An antibody Fv against a nucleoside 2-deoxyribosyltransferase

The starting design is an antibody Fv that sits across a helix, a strand and the adjoining loops of a nucleoside 2-deoxyribosyltransferase from Actinomycetes. Every structure and every effect on binding described here is computed, and none is measured.

Target sequence: MVTLTICGSARHRAAIHQTGRLLGDAGFVVLTPPLHRIDELTAGQPAEAKELAWKGATFAHLNRIVKADVVFIVNPDGYLGSSTTLELGYAVALGKLVGAMMPDANELARGVLFDLVLHCKEVDLAVAELTNRLSPMAGKWPRT

Starting design: VH: QVQLQESGAEVMKPGASVKISCKATGYTSGSIYIEWVKQRPGHGLEWIGEIEIEESEAYYNEKFKGKATFTADTSSNTAYMQLSSLTSEDSAVYYCARWHEGTKYWGQGTTLTVSS VL: DIELTQSPATLSVTPGDSVSLSCRASQSIRNNLHWYQQKSHESPRLLIKYATTLLSGIPSRFSGSGSGTDFTLSINSVETEDFGMYFCQQGKSIPLTFGGGTKLEIK

This is the structural model for those sequences.
């Protein structure tokens, strides 16, 4: 089974949710990012408590990237954000296969790191295209 | 092997609230998305919404906003649906459902009867 | 919301007949259409996913076709165990929606 870790900006939380659901429906093992939940859980707490919570959440998602066969970036408008950029760099350093919905809108240096760009702004179309290129059961992906 | 186990049948009075549980069991890796579905005799199946358990990220059918509230317990892989301000129209069988490894699994259904 | 219209509402047949059940979507859902069977007092059972893919353990007399807005579930040579309700569901857009169902009953 192919393990797929989703990355993306919390501005795309609905798309990330739907992507995870649809990839799971298609038969992938899906690992999802922490979204706005850390800010909600630490609301009203001192800065030190917020920093510890964010450190835990950040390393938890970096560990999900370690477990991934594929890292998939949910960027329907081409936006990544700083946390997703950090995760992209980590995935590349680990030699993970990196796919994205769209090209990077703002930074060519990030966009050239994508191994596969689907050119799909709609989640259901992106999942269908990804499923066609990746068999959830076979895990075949060319890295050239 | 049972993949989704729901809580037992409930008989409730109008105006009360009820909480129905759905526990995902068996081999589970990755994120768990639990859907909730209502079935009344003669009304077919209605999708209430869904929740991803680990982040508690919930999405509702607009028709059920204010009626249904989803929560989750990550440590037990259990999703909950609370139905509030019960009326006789809430009398139904409630299913939870989940995709896993390309297959759809359904809970056994929870029968809710709302009567005075 | 994407509306799914199933027809006919009831289909009365004799075992051995071949039948087709229709599901039509109010807008394109590409292939994101699933078919379920539900027998009395049971949970729904997935028969066909993504319009055409037959699930493991489902008899080969069941097949699905269509894409976009017009979908068909076909049963070649209905058996007595096939009687019950059949629902289609779209998985493309939240809220997910079901068709009203087709009851397959013995003539």
């Amino acid at each position: 089974m192919v393990t797929l870790t989703i990355c993306g900006s919390a501005r795309h939380r609905a798309a990330i949710h739907q992507t995870g659901r649809l990839l799971g429906d298609a038969g992938f093992v899906v690992l999802t990012p922490p979204l706005h939940r850390i800010d909600e859980l630490t609301a009203g707490q001192p800065a030190e408590a917020k920093e510890l919570a964010w450190k835990g959440a950040t390393f938890a998602h970096l560990n999900r990237i370690v477990k991934a066969d594929v890292v998939f970036i949910v960027n329907p408008d081409g936006y990544l954000g700083s946390s997703t950029t950090l995760e992209l760099g980590y995935a590349v350093a680990l030699g993970k296969l990196v796919g994205a919905m769209m090209p990077d809108a703002n930074e060519l240096a990030r966009g050239v790191l994508f191994d596969l760009v689907l050119h799909c702004k709609e989640v259901d179309l992106a999942v269908a295209e990804l499923t066609n290129r990746l068999s959830p059961m076979a895990g075949k992906w060319p890295r050239t | 092997q049972v993949q989704l186990q729901e809580s037992g049948a409930e008989v409730m009075k109008p105006g009360a609230s009820v909480k129905i549980s759905c526990k995902a069991t068996g081999y589970t890796s990755g994120s768990i998305y639990i859907e909730w579905v209502k079935q009344r005799p003669g009304h077919g199946l209605e999708w209430i919404g869904e929740i991803e358990i680990e982040e508690s990220e919930a999405y509702y059918n607009e028709k059920f906003k204010g009626k249904a509230t989803f929560t989750a317990d990550t440590s037990s892989n259990t999703a909950y649906m609370q139905l509030s301000s019960l009326t006789s129209e809430d009398s139904a069988v409630y299913y939870c459902a989940r995709w896993h490894e390309g297959t759809k699994y359904w809970g056994q259904g929870t029968t809710l009867t709302v009567s005075s | 919301d994407i509306e799914l219209t199933q027809s006919p509402a009831t289909l009365s047949v004799t075992p051995g007949d071949s039948v087709s059940l229709s599901c039509r979507a109010s807008q394109s859902i590409r292939n994101n259409l699933h078919w379920y069977q539900q027998k009395s007092h049971e949970s729904p059972r997935l028969l066909i996913k993504y319009a055409t893919t037959l699930l493991s353990g489902i008899p080969s007399r069941f097949s699905g076709s269509g894409s976009g807005t017009d979908f068909t579930l076909s049963i070649n040579s209905v058996e007595t165990e096939d009687f019950g309700m059949y629902f289609c569901q779209q998985g493309k857009s939240i809220p997910l929606t079901f068709g009203g169902g087709t009851k397959l009953e013995i003539k």

Binder residues carry the prefix VH or VL and are numbered sequentially along each chain, while residues without a prefix belong to the target. VH S31 hydrogen bonds to V30 and T32, at the edge of the strand. VH Y33, VH E50 and VH Y59 gather around H17 on the helix, and VH E50, VH E54 and VH E57 form salt bridges with R21, R64 and R13 respectively. VH W99 rests against D25, and VL R30 pairs with D124. Each variant makes one substitution in the incumbent, the best design up to that point, and is compared with it.

The first variant is VH E57->N, and its predicted effect is strongly negative. In CDR-H2, the glutamate pairs with R13 and lies against H17 and L35. Asparagine is shorter and neutral, so it probably loses both the reach and the charge those contacts need. The variant cannot be placed reliably on the target, which leaves its own contacts unknown. The glutamate stays.

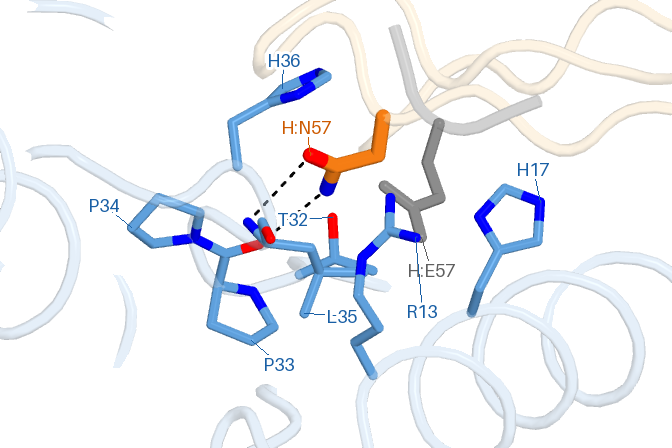
VH E57->N beside R13, H17 and the stretch from T32 to H36, with the old side chain in gray, the new one in orange and target residues in blue. These views use one predicted model apiece and draw its polar contacts as dashes; only those that persist from model to model count as bonds in the text.

For VL R30->K, in CDR-L1, the predicted effect is also strongly negative. Arginine forms a salt bridge with D124 and leans on L125, whereas the lysine variant has no dependable binding position. Both side chains are positively charged, so the likely difference is the flat guanidinium group, which can meet a carboxylate over a broader front and lie against a hydrophobic neighbor. The incumbent stands.

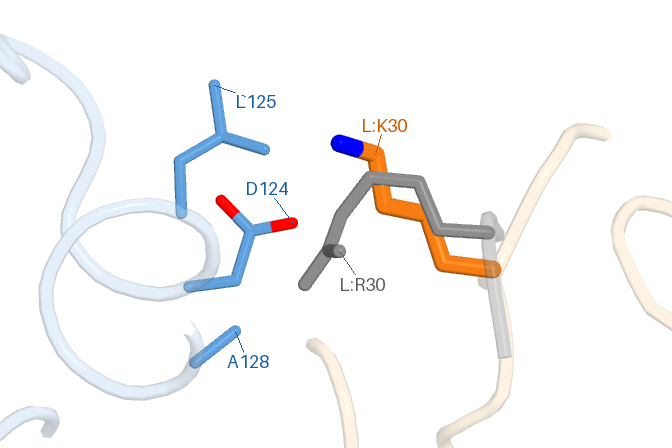
VL R30->K with D124, L125 and A128.

VL I94->L has a negative predicted effect. The isoleucine, in CDR-L3, only grazes R21, and with leucine the arrangement of the complex becomes uncertain. So light a contact does not explain the loss, although moving the branch away from the backbone may alter the shape of the loop. Isoleucine is retained.

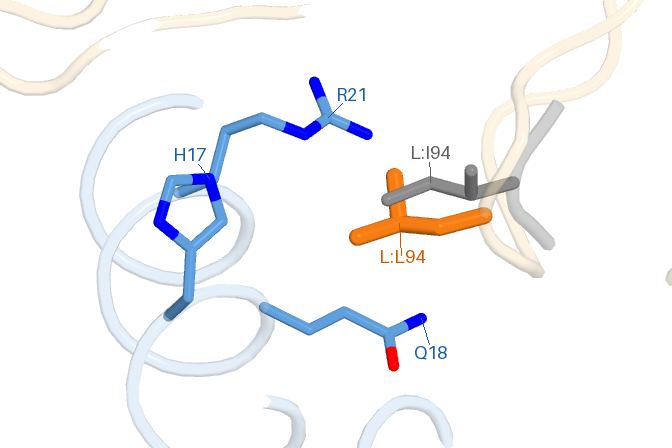
VL I94->L with H17, Q18 and R21.

With VL N32->K, the predicted effect is negative and large. This CDR-L1 asparagine makes faint contact with L22, and no convincing complex emerges for lysine. A positive charge might seem suited to nearby D124, but VL R30 already pairs with that residue, and a charged tip may sit poorly beside the hydrophobic L22. The substitution is dropped.

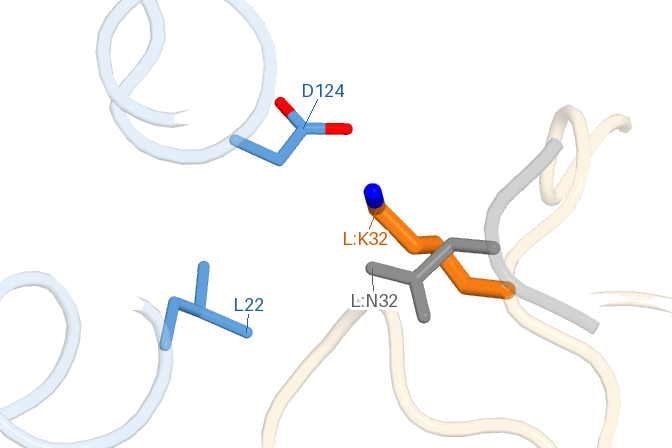
VL N32->K with L22 and D124.

VH Y27->Q leaves predicted binding essentially unchanged. Neither residue at this CDR-H1 position keeps a lasting contact with the target, which probably explains why an aromatic ring and an amide serve about equally well. The incumbent keeps its tyrosine.

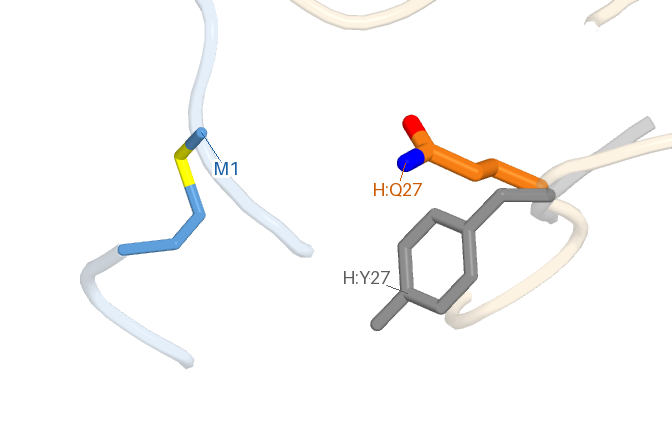
VH Y27->Q with M1.

Further along the same loop, VH G30->I produces a strongly negative predicted effect. Glycine brushes the strand at V29, V30 and L31, and the isoleucine variant finds no reliable seat. A bulky, branched side chain may hold the loop away from the strand, or forbid a backbone shape that glycine allows. Either could disturb the hydrogen bonds of neighboring VH S31. Glycine remains.

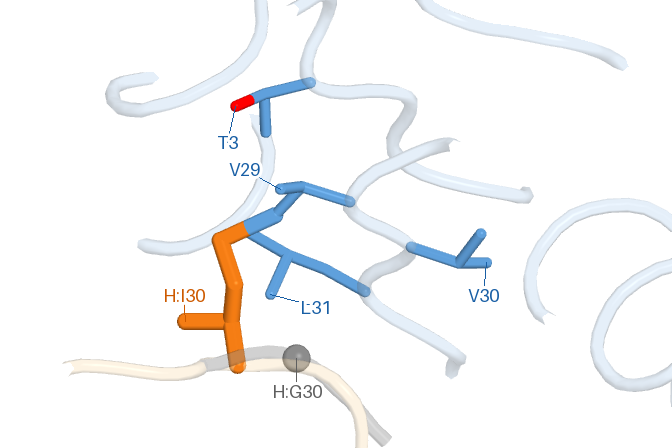
VH G30->I with T3, V29, V30 and L31.

The predicted effect of VL G91->T, in CDR-L3, is positive. The residue itself does little at the interface: glycine lightly touches R21 and L22, and threonine lightly touches Q18 and R21. The larger changes occur around it. VL N32 gains a hydrogen bond to D124, and both VL Y50 and the backbone of VH G102 gain hydrogen bonds to D25, while VH W99 loses its bond to that residue. Threonine plausibly acts indirectly, by restraining the loop or adjusting how the Fv sits. This variant becomes the incumbent.

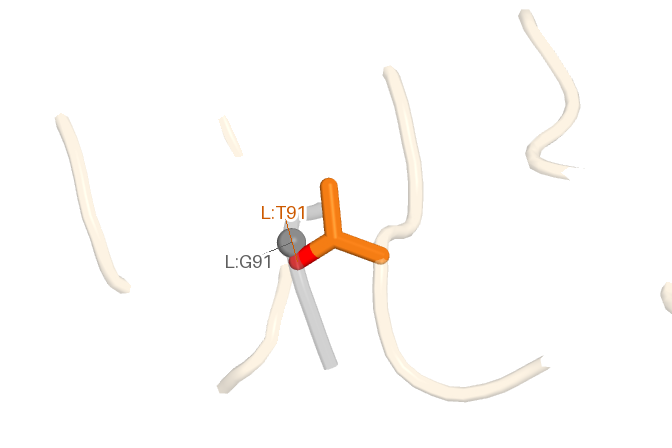
VL G91->T, with no target residue near enough to be drawn.

Next comes VL N32->Y, whose predicted effect is positive. Asparagine by now touches D124 and hydrogen bonds to it. Tyrosine lies against both L22 and D124 and hydrogen bonds to the backbone of D124. A neutral ring with a polar tip seems to suit this partly hydrophobic patch, covering it in a way that neither asparagine nor lysine is likely to. Elsewhere, VH W99 recovers its bond to D25 as VH G102 loses its own, VL Y50 bonds to the backbone of A26, and VH E55 gives up a salt bridge with R64 while gaining a bond to the backbone of L35. The tyrosine is carried forward.

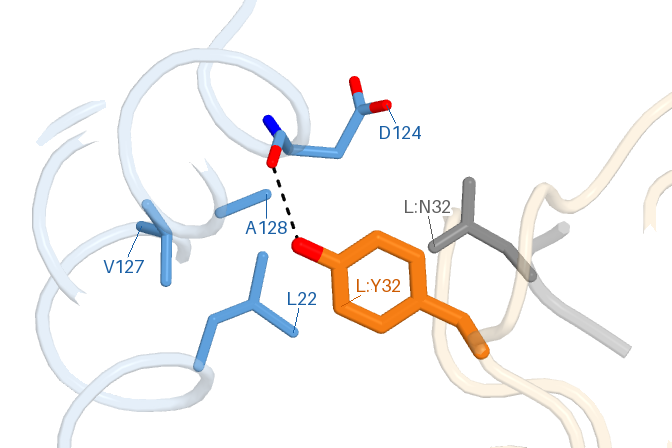
VL N32->Y with L22, D124, V127 and A128.

VH E55->K reverses a charge in CDR-H2, and the predicted effect is positive. Glutamate rests on P34 and L35 and bonds to the backbone of L35. Lysine instead lies along P33 and P34 and hydrogen bonds to both the side chain and the backbone of T32. VH E57 also settles against P34 and bonds to the backbones of L35 and H36. The closer fit to this loop apparently outweighs the nearness of lysine to the like-charged R64, as well as the packing that VH Y33 and VH E50 lose on the helix. The new incumbent carries VH K55, VL Y32 and VL T91.

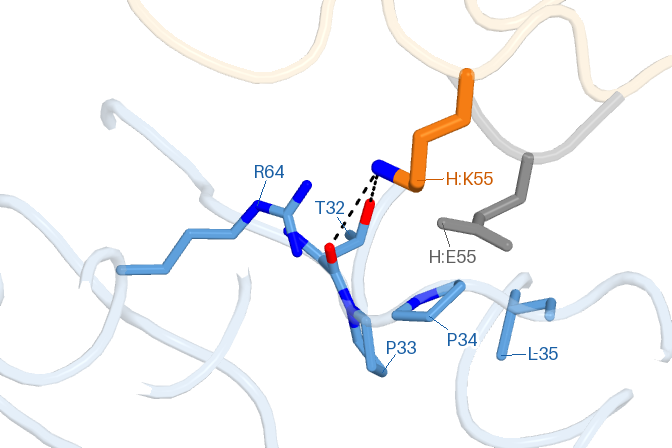
VH E55->K with T32, P33, P34, L35 and R64.

For VH E101->Q, in CDR-H3, the predicted effect is neutral. Glutamate and glutamine are close in size and both rest against M1, which suggests that this contact depends little on charge. The incumbent is unchanged.

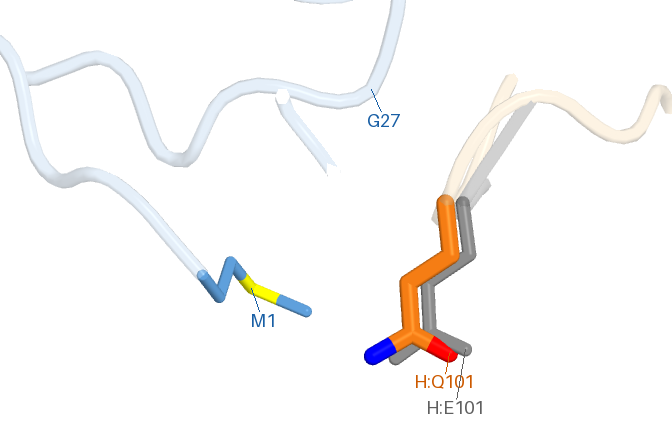
VH E101->Q with M1 and G27.

A negative predicted effect follows VH S31->I, in CDR-H1. Isoleucine preserves the main-chain hydrogen bond with V30 and presses against V30 and T32, but it has no hydroxyl to make serine's other bonds to those residues. VH Y33 and VH E50 regain contact with R21, while VH E57 comes away from P34. Hydrophobic contact appears to be a poor exchange for hydrogen bonding at the strand edge, and serine is kept.

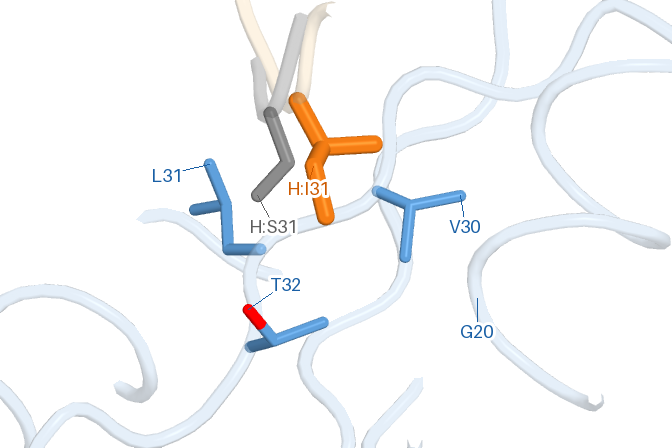
VH S31->I with G20, V30, L31 and T32.

VL Y32->N restores the starting residue, with a strongly negative predicted effect. Asparagine hydrogen bonds to D124 but does not reproduce the ring's packing against L22 and D124. The heavy chain shifts too, gaining contacts with G20 and R21 while VH E57 loses its hold on P34 and L35. The reversal supports the view that tyrosine contributes more than a hydrogen bond, and may help seat the whole Fv. Tyrosine stays.

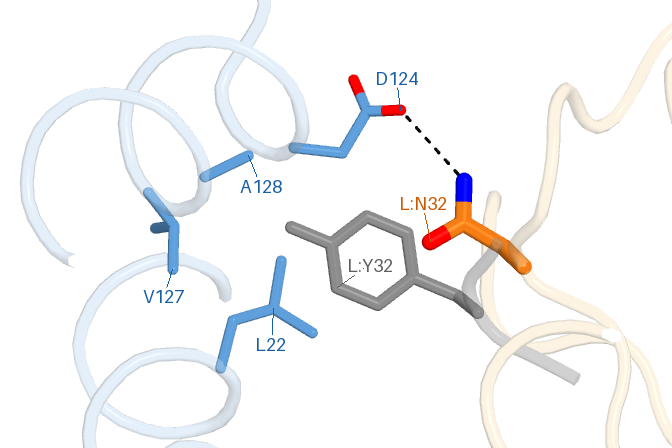
VL Y32->N with L22, D124, V127 and A128.

When the substitution is VH S31->R, the predicted effect is strongly negative. Serine's bonds to V30 and T32 give way to a complex too uncertain to describe. Arginine can donate hydrogen bonds, but its polar group is probably too far from the backbone to stand in for the hydroxyl. Together with the isoleucine variant, this points to a need for a small polar residue, and the incumbent stands.

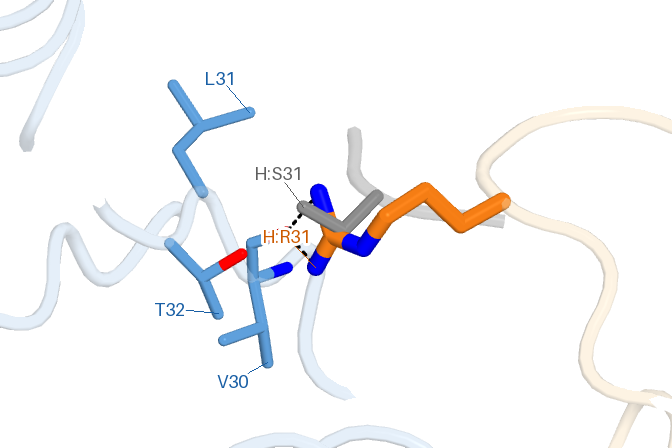
VH S31->R with V30, L31 and T32.

VL T91->W has a large negative predicted effect. In the incumbent, the threonine backbone hydrogen bonds to R21. Tryptophan makes new contact with L22 and D25, but that bond disappears, as do the bonds from VL K92 to R21, from VL Y50 to A26 and from VH S31 to the backbone of T32. The large ring seems to gain its contacts by displacing the surrounding loops. Threonine is retained.

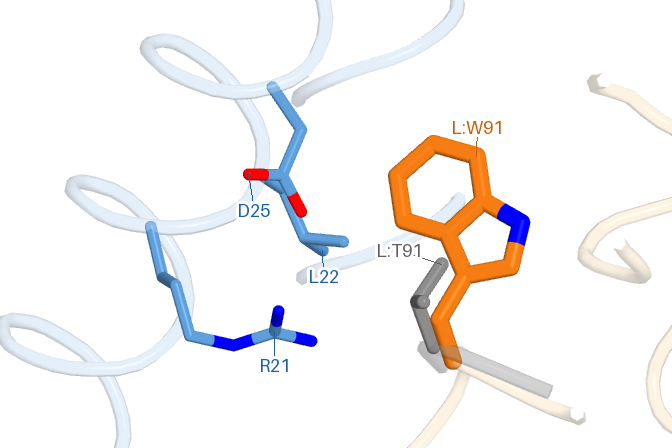
VL T91->W with R21, L22 and D25.

The predicted effect of VH A58->R, in CDR-H2, is strongly negative. Both alanine and arginine only skim H36, and no other contact changes are evident, so the contacts leave this result unexplained. The alanine remains.

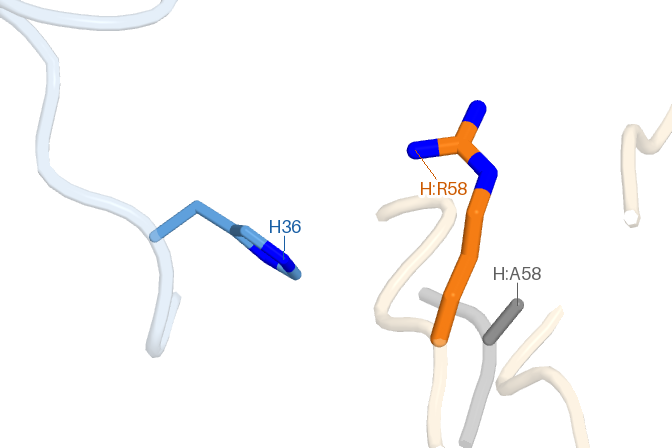
VH A58->R with H36.

VH W99->Y exchanges aromatic residues in CDR-H3, and its predicted effect is strongly negative. Both rings rest against D25, but tryptophan hydrogen bonds to the side chain and tyrosine to the backbone. VL K92 also loses its backbone bond to R21. The shape of the indole and the position of its NH group probably fit D25 in a way that a phenol cannot match. Tryptophan is kept.

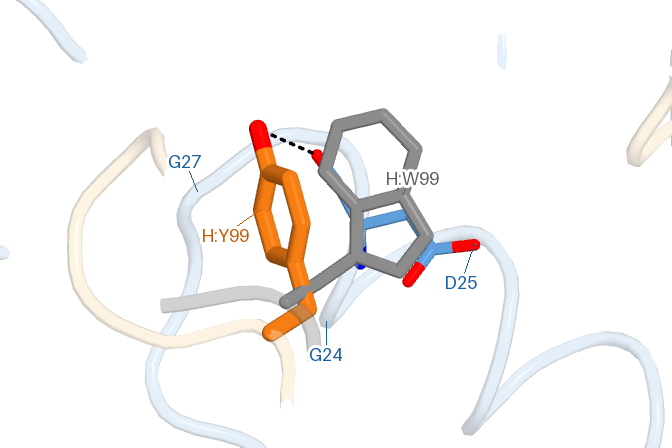
VH W99->Y with G24, D25 and G27.

The best design overall combines VL G91->T, VL N32->Y and VH E55->K. Its predicted binding is far better than that of the start, and its interface is modelled with confidence.

Final design: VH: QVQLQESGAEVMKPGASVKISCKATGYTSGSIYIEWVKQRPGHGLEWIGEIEIEKSEAYYNEKFKGKATFTADTSSNTAYMQLSSLTSEDSAVYYCARWHEGTKYWGQGTTLTVSS VL: DIELTQSPATLSVTPGDSVSLSCRASQSIRNYLHWYQQKSHESPRLLIKYATTLLSGIPSRFSGSGSGTDFTLSINSVETEDFGMYFCQQTKSIPLTFGGGTKLEIK

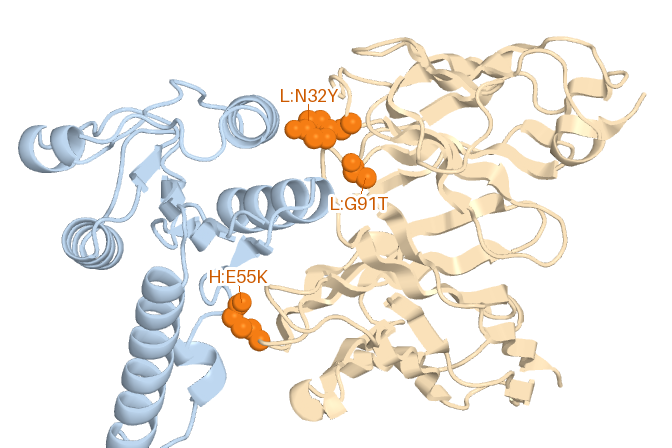
The final complex, with the target in pale blue, the binder in pale orange and the side chains that differ from the start as orange spheres.

Along the target's strand and the loop that follows it, the predictions favor glycine at VH 30, a small hydroxyl side chain at VH 31 to bond with V30 and T32, and lysine at VH 55 to lie along the prolines and reach T32. They favor keeping glutamate at VH 57, which in the final design bonds to the backbones of L35 and H36. On the helix, they favor tryptophan at VH 99 against D25 and the modest bulk of threonine at VL 91. Around D124, they favor arginine at VL 30, which finally pairs with E122 as well, and tyrosine at VL 32 to cover L22. The contacts of VH Y33, VH E50 and VH Y59 with H17, and of VH E54 with R64, persist but are untested by substitution.

VH 27 and VH 101 each tolerate glutamine without a predicted gain. The predictions disfavor large side chains at VH 30, VH 31 and VL 91, arginine at VH 58, and lysine or asparagine at VL 32. They also disfavor seemingly conservative exchanges at VL R30, VL I94 and VH W99, which suggests that this surface asks for a particular shape and hydrogen-bond geometry as well as the appropriate class of side chain.